Nanobody substitutions against a YafQ family toxin

The site on this target, a YafQ family toxin from a type II toxin-antitoxin system of Campylobacterales, posed a problem of mixed chemistry. Its helices and strands set leucines and isoleucines among lysines and acidic residues, so a binder had to cover nonpolar surface without leaving charges stripped of water and unpaired.

Target sequence: MLKLKIENSFKRDVKIAYKQGLKQDEIEPIIHKLLSQELLEPKYKDHKLQGDLKDFRECHIKPDLLLIYQVKQDSLHLVRIGSHSHLFK

Starting nanobody (VHH): QWQLVESGGGLVQAGGSLRLSCTASGFTYKIFLMGWYRQTAGNEREWVALITSVGIPSYADSVKGRFTISRDNAKNTVYLQMNSLKPEDTAVYYCTAMSLMSDEFEKYYWGQGTPVTVSS

A model of the two together, with the target as the first chain:
Amino acid sequence: MLKLKIENSFKRDVKIAYKQGLKQDEIEPIIHKLLSQELLEPKYKDHKLQGDLKDFRECHIKPDLLLIYQVKQDSLHLVRIGSHSHLFK
Amino acid sequence: QWQLVESGGGLVQAGGSLRLSCTASGFTYKIFLMGWYRQTAGNEREWVALITSVGIPSYADSVKGRFTISRDNAKNTVYLQMNSLKPEDTAVYYCTAMSLMSDEFEKYYWGQGTPVTVSS
Repeated sequence: MLKLKIENSFKRDVKIAYKQGLKQDEIEPIIHKLLSQELLEPKYKDHKLQGDLKDFRECHIKPDLLLIYQVKQDSLHLVRIGSHSHLFK
Repeated sequence: QWQLVESGGGLVQAGGSLRLSCTASGFTYKIFLMGWYRQTAGNEREWVALITSVGIPSYADSVKGRFTISRDNAKNTVYLQMNSLKPEDTAVYYCTAMSLMSDEFEKYYWGQGTPVTVSS
């Protein structure tokens, strides 16, 4: 089980996502699998980002709700969550 | 003020069972994870079991099949049923909680701990 670390950017993002209707049963199973270092199901499209973001991973909690995260040493870092347009302008 | 109150620790013979409980109160944020870490003298706290607010559990390999975590959200209480206890399970067991909306980067909230001793 990785240690959970939450970036301030994620804290701000997740408050918005909850206000926009994100449910706990949509996000919690995914975070739990990442903490356990289990493979996500193919529908979540978990993959490494490229270019300047190559040290980060992205998965799709929902078709237009992305989670940006990073695994360092023994920690899972939650970095961003939001729509593609919110996260990537 | 937030509180995490543990109970259920004690002395038990190897092969025996104990049930730990922990009740959370006074938290301003919804709690994502609740569960248990344990610590022996001179060592870092080690993960034992965690459970999400939607009831998804996880276990350290050393306790899988022997320990069962459960959660009662109406009571803000988490339980750890510890079966087939071994002397190496001897530790202080700490209840912990985590919110995705925590004000601090590494904010796990901790109880005061409940000692468990498993005699051989």

All gains, losses and neutral results below, like the structures, were computed rather than measured. Numbering is sequential along each chain and follows no antibody scheme. Each step altered the reference, meaning the best nanobody so far, and only improvements were carried forward.

Step 1 was K30P in CDR1, where Lys30 lay against target Gln24. The prediction flagged a large affinity gain, and the variant became the reference. Pro30 only grazed Gln24, but binder Tyr29 gained packing and a hydrogen bond with target Lys15, and binder Val54 reached target Pro29. A compact residue may have let the loop seat its neighbours better.

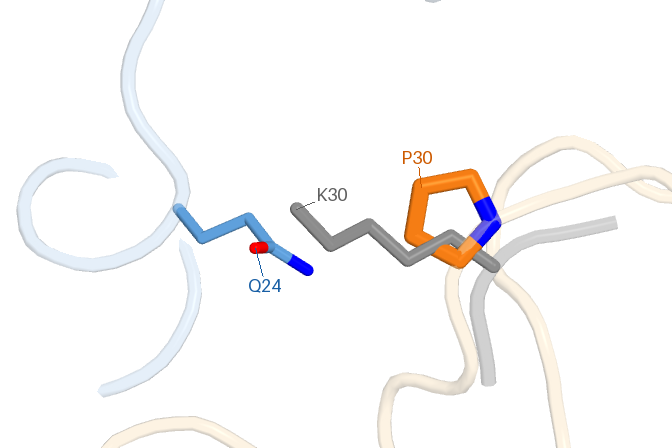
K30P beside target Gln24, with the old side chain gray, the new one orange and target residues blue. The close-ups each come from a single predicted structure, whose polar contacts are dashed; the discussion ignores those that don't recur across predictions.

Step 2 was P30L+I56T. Pro30 skimmed target Gln24, and Ile56 in CDR2 rested on target Pro29 and His32. With both in place, predicted binding fell sharply. No reliable bound arrangement emerged. A bulkier CDR1 residue or reduced nonpolar cover from threonine could have been responsible.

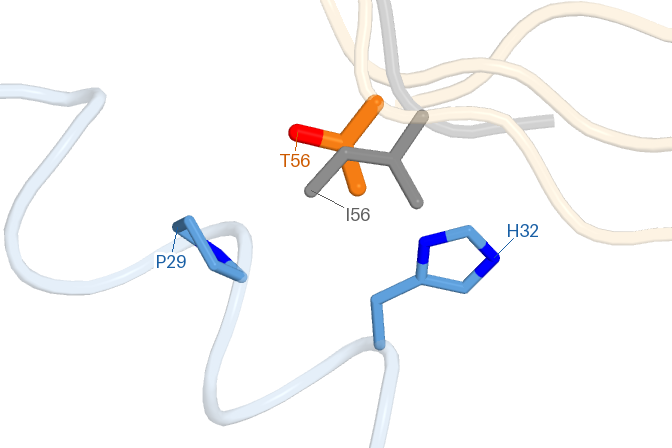
I56T with target Pro29 and His32.

Step 3 was S58V+M101Y. Ser58 in CDR2 lightly touched target Met1 and His32, while Met101 in CDR3 lay along target Lys15 and Tyr18. The variant was predicted to underperform the reference by far. Its placement was uncertain, so contacts could not distinguish the loss of a hydroxyl from the exchange of a flexible chain for a ring.

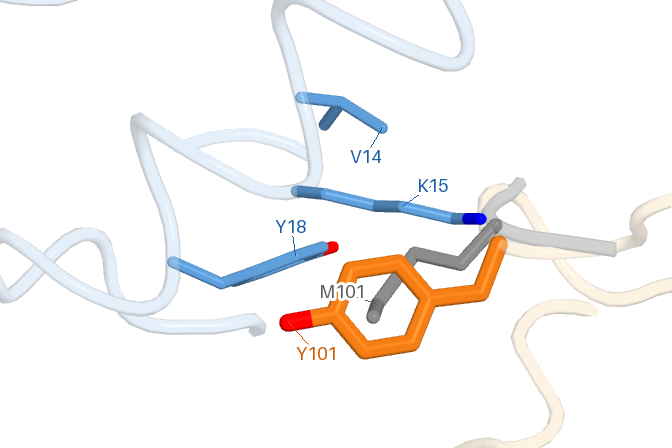
M101Y with target Val14, Lys15 and Tyr18.

Step 4 was P30L+E104L. Pro30 and CDR3 Glu104 made marginal contact with target Gln24 and Lys11, respectively. The prediction flagged a large affinity loss, with no dependable complex. Leucine at 30, shared with step 2, was a suspect, although removing an acid near a lysine might also have mattered.

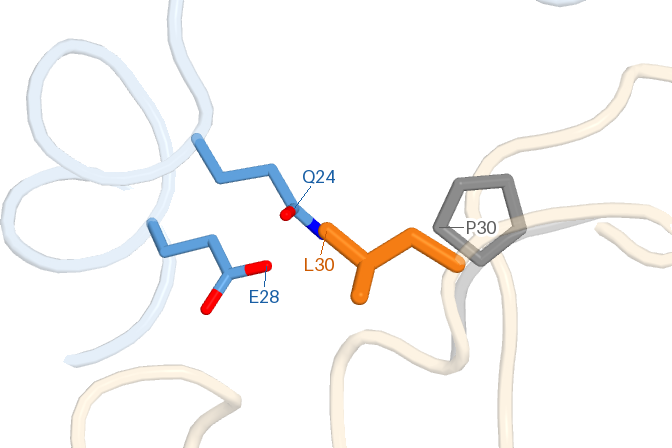
P30L near target Gln24 and Glu28, with the variant laid onto the earlier design's pose.

Step 5 was F32R in CDR1. Phe32 nestled against target Leu4, Glu28, Ile31 and Leu35. With arginine in place, computed binding dropped steeply, and the nanobody could not be positioned with confidence. This largely nonpolar patch probably could not compensate for burying a charge, even with Glu28 nearby.

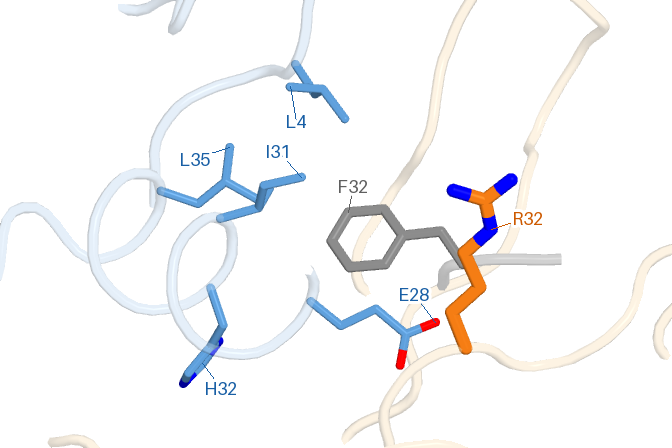
F32R among target Leu4, Glu28, Ile31, His32 and Leu35.

Step 6 was V54I+S58D in CDR2. Val54 contacted target Gln24, Asp25, Glu28 and Pro29, its backbone hydrogen-bonding to Glu28, and Ser58 brushed target Met1 and His32. The variant's modelled binding fell far short of the reference. Ile54 retained only Asp25 and Pro29, and Asp58 leaned on Met1. Binder Leu100 gained target Ile27, but binder Tyr108 lost its hydrogen bond to the backbone of target Leu4. The larger isoleucine may have displaced CDR2, though the new charge was an alternative cause.

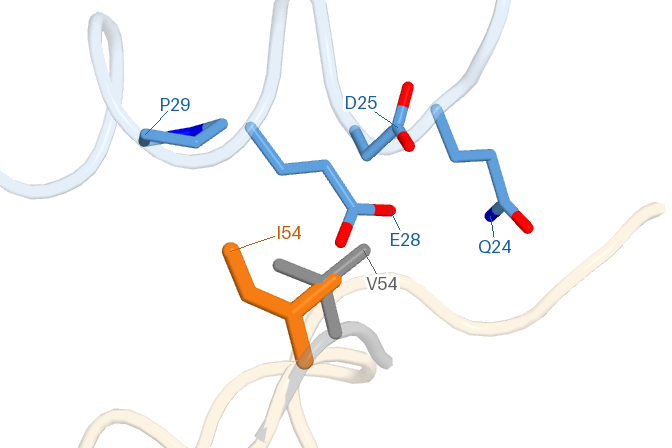
V54I with target Gln24, Asp25, Glu28 and Pro29.

Step 7 was P57L+D103E. Pro57 in CDR2 just reached target His32, and Asp103 in CDR3 formed a salt bridge with target Lys15. The prediction flagged an affinity loss. Both contacts survived, and binder Thr52 added a hydrogen bond to target Glu28, so the contacts did not explain the decline.

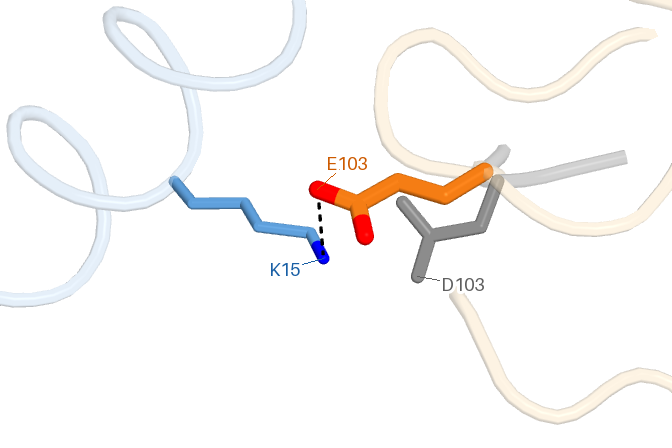
D103E beside target Lys15.

Step 8 was F32H, replacing the ring that met target Leu4, Glu28, Ile31 and Leu35. With histidine in place, predicted binding fell heavily, leaving no well-defined complex. A smaller, more polar aromatic ring was apparently insufficient, suggesting that phenylalanine's hydrophobic surface mattered.

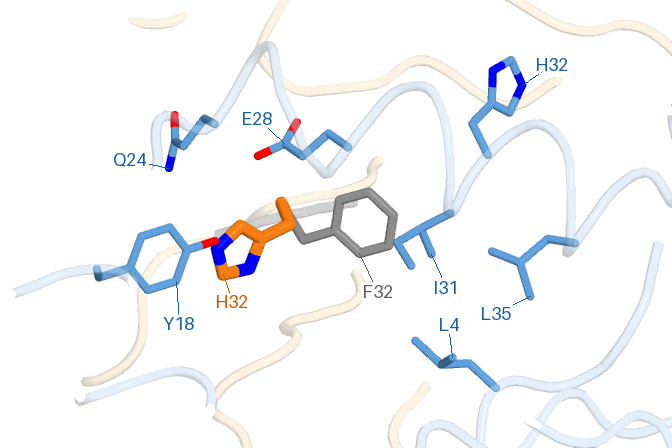
Binder F32H with surrounding target residues, including Leu4, Glu28, Ile31 and Leu35.

Step 9 was P30Q, at the proline bordering target Gln24. The variant was predicted to bind far less well than the reference. Gln30 packed against Gln24 and hydrogen-bonded to it, but binder Tyr29 lost both interactions with target Lys15, and binder Val54 lost its packing on target Glu28. As with lysine, a long side chain seemed to buy local contact at its neighbours' expense.

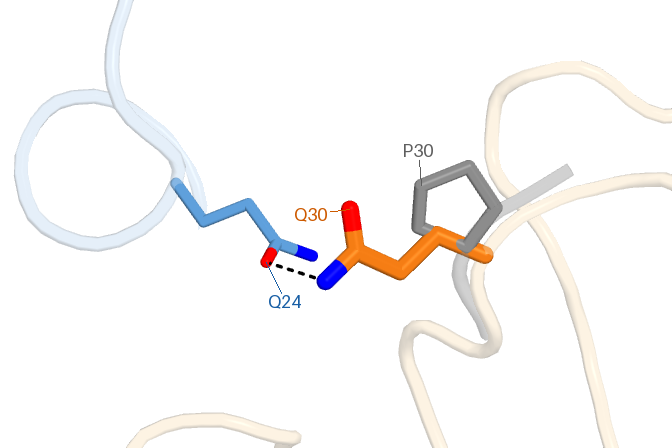
P30Q beside target Gln24.

Step 10 was S53Y in CDR2. Ser53 hydrogen-bonded to target Gln24 and Glu28, and also engaged Glu28 through its backbone. With tyrosine in place, predicted binding fell. Tyr53 lay against Gln24 and kept the backbone bond, but the side-chain bonds disappeared, as did binder Val54's packing on target Pro29. Tyrosine's hydroxyl probably sat too far out to replace serine's.

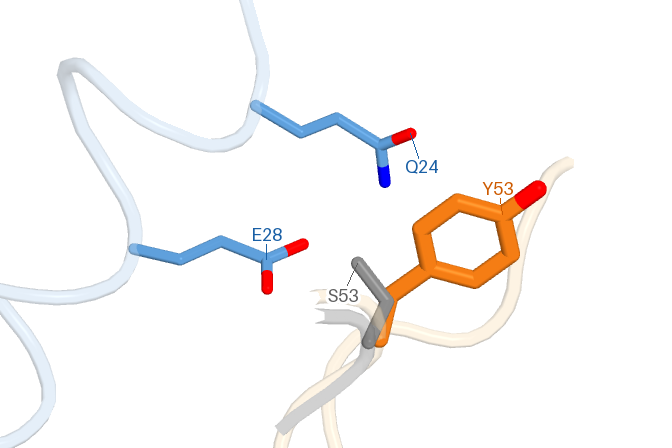
S53Y with target Gln24 and Glu28.

Step 11 was Y29D+S58Y. Tyr29 in CDR1 held target Lys15 through packing and a hydrogen bond, while Ser58 grazed target Met1 and His32. The variant's computed binding trailed the reference badly, and its position was unresolved. Aspartate may have lacked the reach and surface to engage the lysine, or Tyr58 may have crowded the interface.

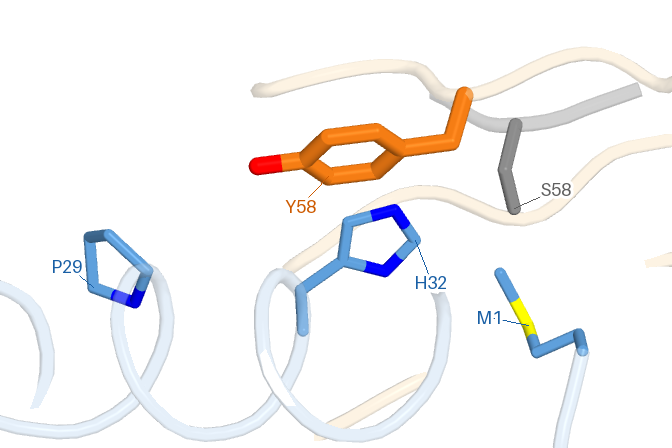
S58Y with target Met1, Pro29 and His32.

Step 12 was V54K+L100M. Val54 sat against target Gln24, Asp25, Glu28 and Pro29. Leu100 in CDR3 loosely bordered target Leu4, Ile6, Phe10, Val14, Tyr18, Ile27 and Leu78. The prediction flagged a large affinity loss, without a trustworthy pose. Lysine may have been too long despite the nearby acids, but methionine's effect could not be separated out.

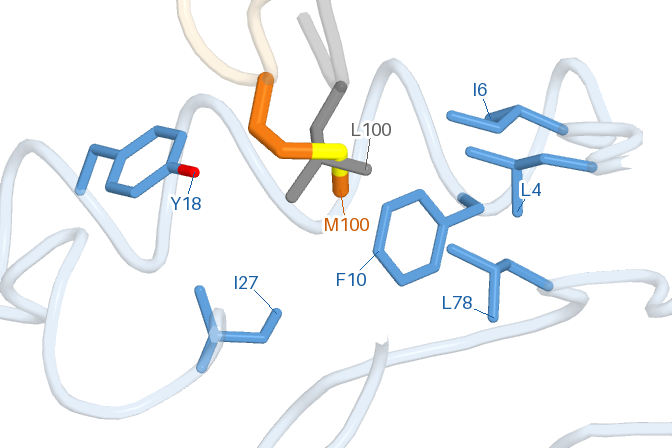
L100M among target Leu4, Ile6, Phe10, Tyr18, Ile27 and Leu78.

Step 13 was M98T in CDR3, where Met98 rested on target Leu4. With threonine in place, predicted binding stayed about level, and the reference was kept. Thr98 scarcely reached Leu4, while binder Leu100 gained packing on target Ile27. Either methionine contributed little or the new contact offset its loss.

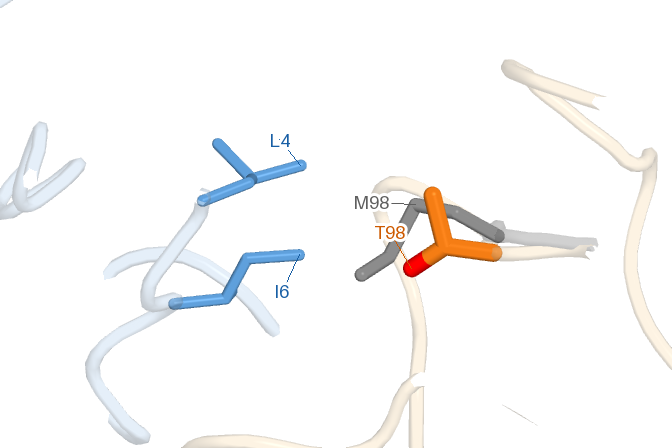
M98T with target Leu4 and Ile6.

Step 14 was F32N+S53R. Phe32 covered the patch around target Leu4 and Ile31, and Ser53 bonded to target Gln24 and Glu28. The variant was predicted to underperform the reference severely, with no credible bound geometry. Removing the hydrophobic ring and the short hydrogen-bond donor plausibly compounded the problems of steps 8 and 10.

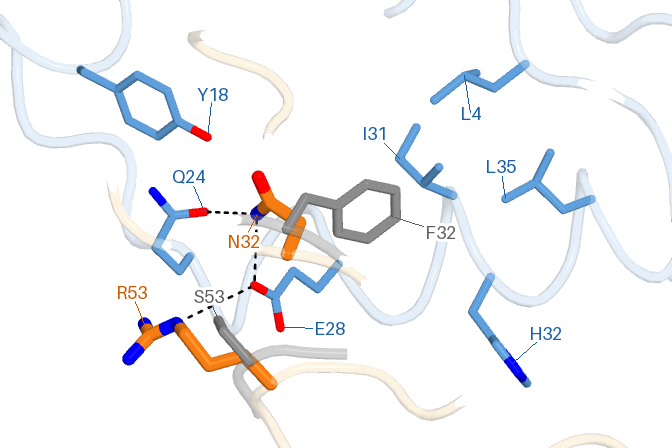
F32N+S53R with nearby target residues, including Leu4, Gln24, Glu28 and Ile31.

Step 15 was S53L+M98F, replacing the serine bonded to target Gln24 and Glu28 and the methionine on target Leu4. The prediction flagged a large affinity loss, and the complex was poorly defined. Leucine's side chain cannot hydrogen-bond, which offered a likely reason, although a rigid ring at 98 might also have fitted badly.

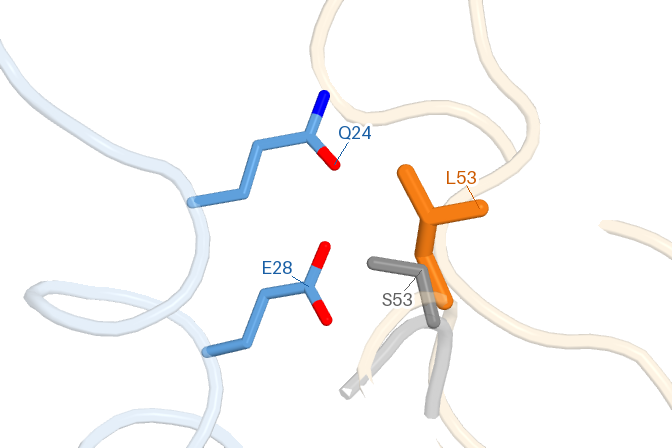
S53L with target Gln24 and Glu28.

Step 16 was F105P+K107D in CDR3. Neither Phe105 nor Lys107 consistently touched the target in the reference. With both substitutions in place, predicted binding rose, and this variant became the reference. Asp107 packed against target Lys5 and Ile6 and hydrogen-bonded to the Ile6 backbone, while Pro105 brushed target Lys11. Binder Leu100 gained target Ile27, and binder Val54 lost packing on target Glu28. An acid probably suited this lysine-rich surface, and proline may have shaped the loop, but neither was tested alone.

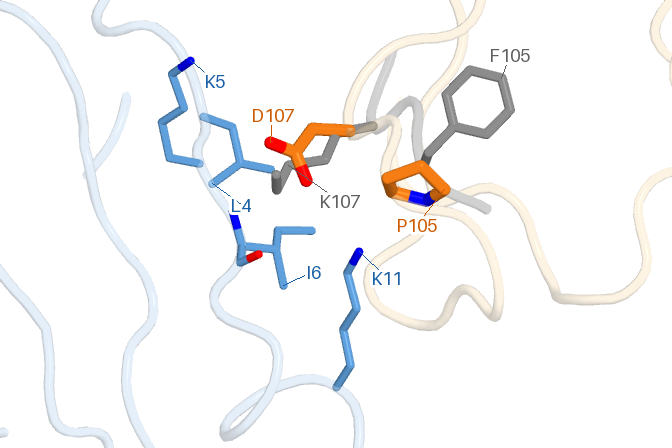
F105P+K107D with target Leu4, Lys5, Ile6 and Lys11.

Step 17 was S58H+E104R. Ser58 now hydrogen-bonded to target His32, and the Glu104 backbone to target Lys11. The variant's modelled binding lagged far behind the reference. Arg104 preserved the backbone bond, whereas His58 rested on target Met1 instead. Binder Ser53 lost its backbone bond to target Glu28, and binder Val54 lost target Asp25 and Pro29. Histidine may have shifted CDR2, and arginine may have been repelled by the target's lysines.

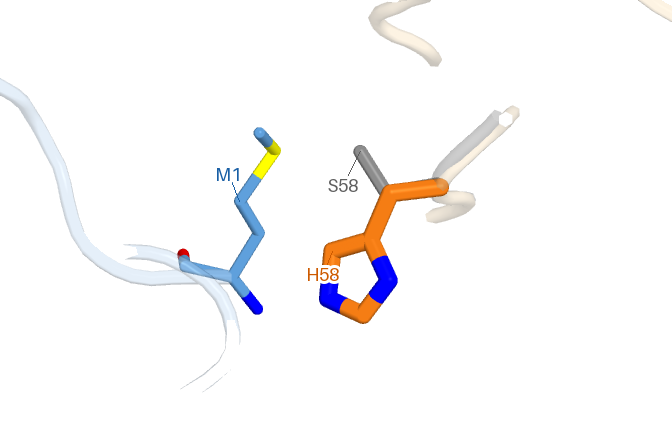
S58H beside target Met1, with the old binder laid onto the new pose.

Step 18 was V54T+S99T. Val54 lay against target Gln24, Asp25 and Pro29, and Ser99 in CDR3 skimmed target Ile6. The variant's predicted binding roughly paralleled the reference, which stayed unchanged. Thr54 only grazed target Asp25 and Glu28, and Thr99 remained marginal. Binder Ser53 lost its bond to Gln24, and binder Ile56 its packing on Pro29. New packing of binder Pro30 on Gln24 and a backbone bond from binder Pro105 to target Lys11 may have compensated.

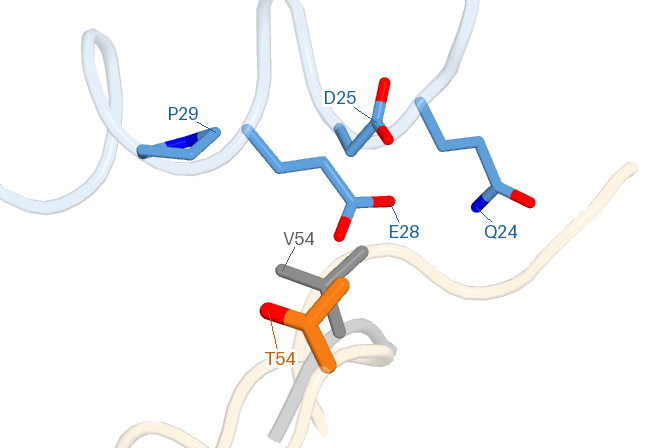
V54T with target Gln24, Asp25, Glu28 and Pro29.

Step 19 was P30S+T52Y. Pro30 lightly touched target Gln24, and Thr52 in CDR2 rested on target His32. The prediction flagged an affinity gain, and the pair was carried forward. Ser30 hydrogen-bonded to Gln24, and Tyr52 spanned target Glu28 and His32. Binder Leu100 gained target Phe10 and Ile31, while binder Val54 traded target Pro29 for Glu28. Binder Phe32 lost target Leu35, and binder Ser58 its bond to His32. A small polar residue and a broad ring could each have improved the fit, but their shares were unresolved.

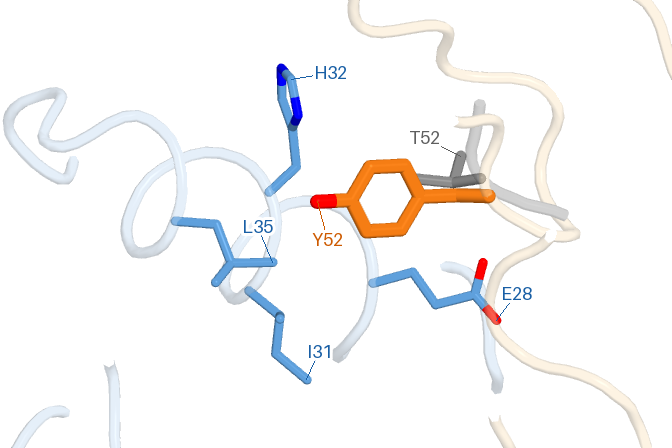
T52Y with target Glu28, Ile31, His32 and Leu35.

The best design overall carried K30S+T52Y+F105P+K107D relative to the start. It was predicted to bind far better than that nanobody, with a confidently modelled interface.

Final sequence: QWQLVESGGGLVQAGGSLRLSCTASGFTYSIFLMGWYRQTAGNEREWVALIYSVGIPSYADSVKGRFTISRDNAKNTVYLQMNSLKPEDTAVYYCTAMSLMSDEPEDYYWGQGTPVTVSS

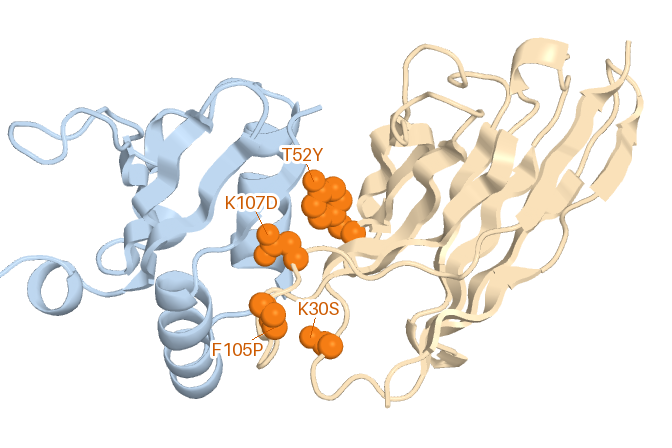
The final complex, with the target pale blue, the binder pale orange and side chains that differ from the start as orange spheres.

The predictions favored a hydrophobic centre, with binder Phe32 on target Leu4 and Ile31 and binder Leu100 on target Phe10 and Ile31. Along the target helix from Gln24 to His32, they favored a short hydrogen-bonding serine at binder position 53 and a compact branched residue at 54. Position 30 did best with proline, or with serine accompanied by Tyr52, and both left binder Tyr29 against target Lys15. On the lysine-rich side, the preferred CDR3 included Pro105 and placed Asp103 and Asp107 in salt bridges with target Lys15 and Lys11, while its Asp107 and Tyr108 bonded to the target backbone.

The predictions argued against polar or charged replacements for binder Phe32, bulk at 53 and long side chains at 30. Replacing Ser58 also looked risky, although it was only ever changed alongside another residue. Threonine was tolerated at 98, and at 54 and 99 together. Above all, the predictions favored judging a new contact by what happened around it, since an added hydrogen bond could come with a weaker interface overall.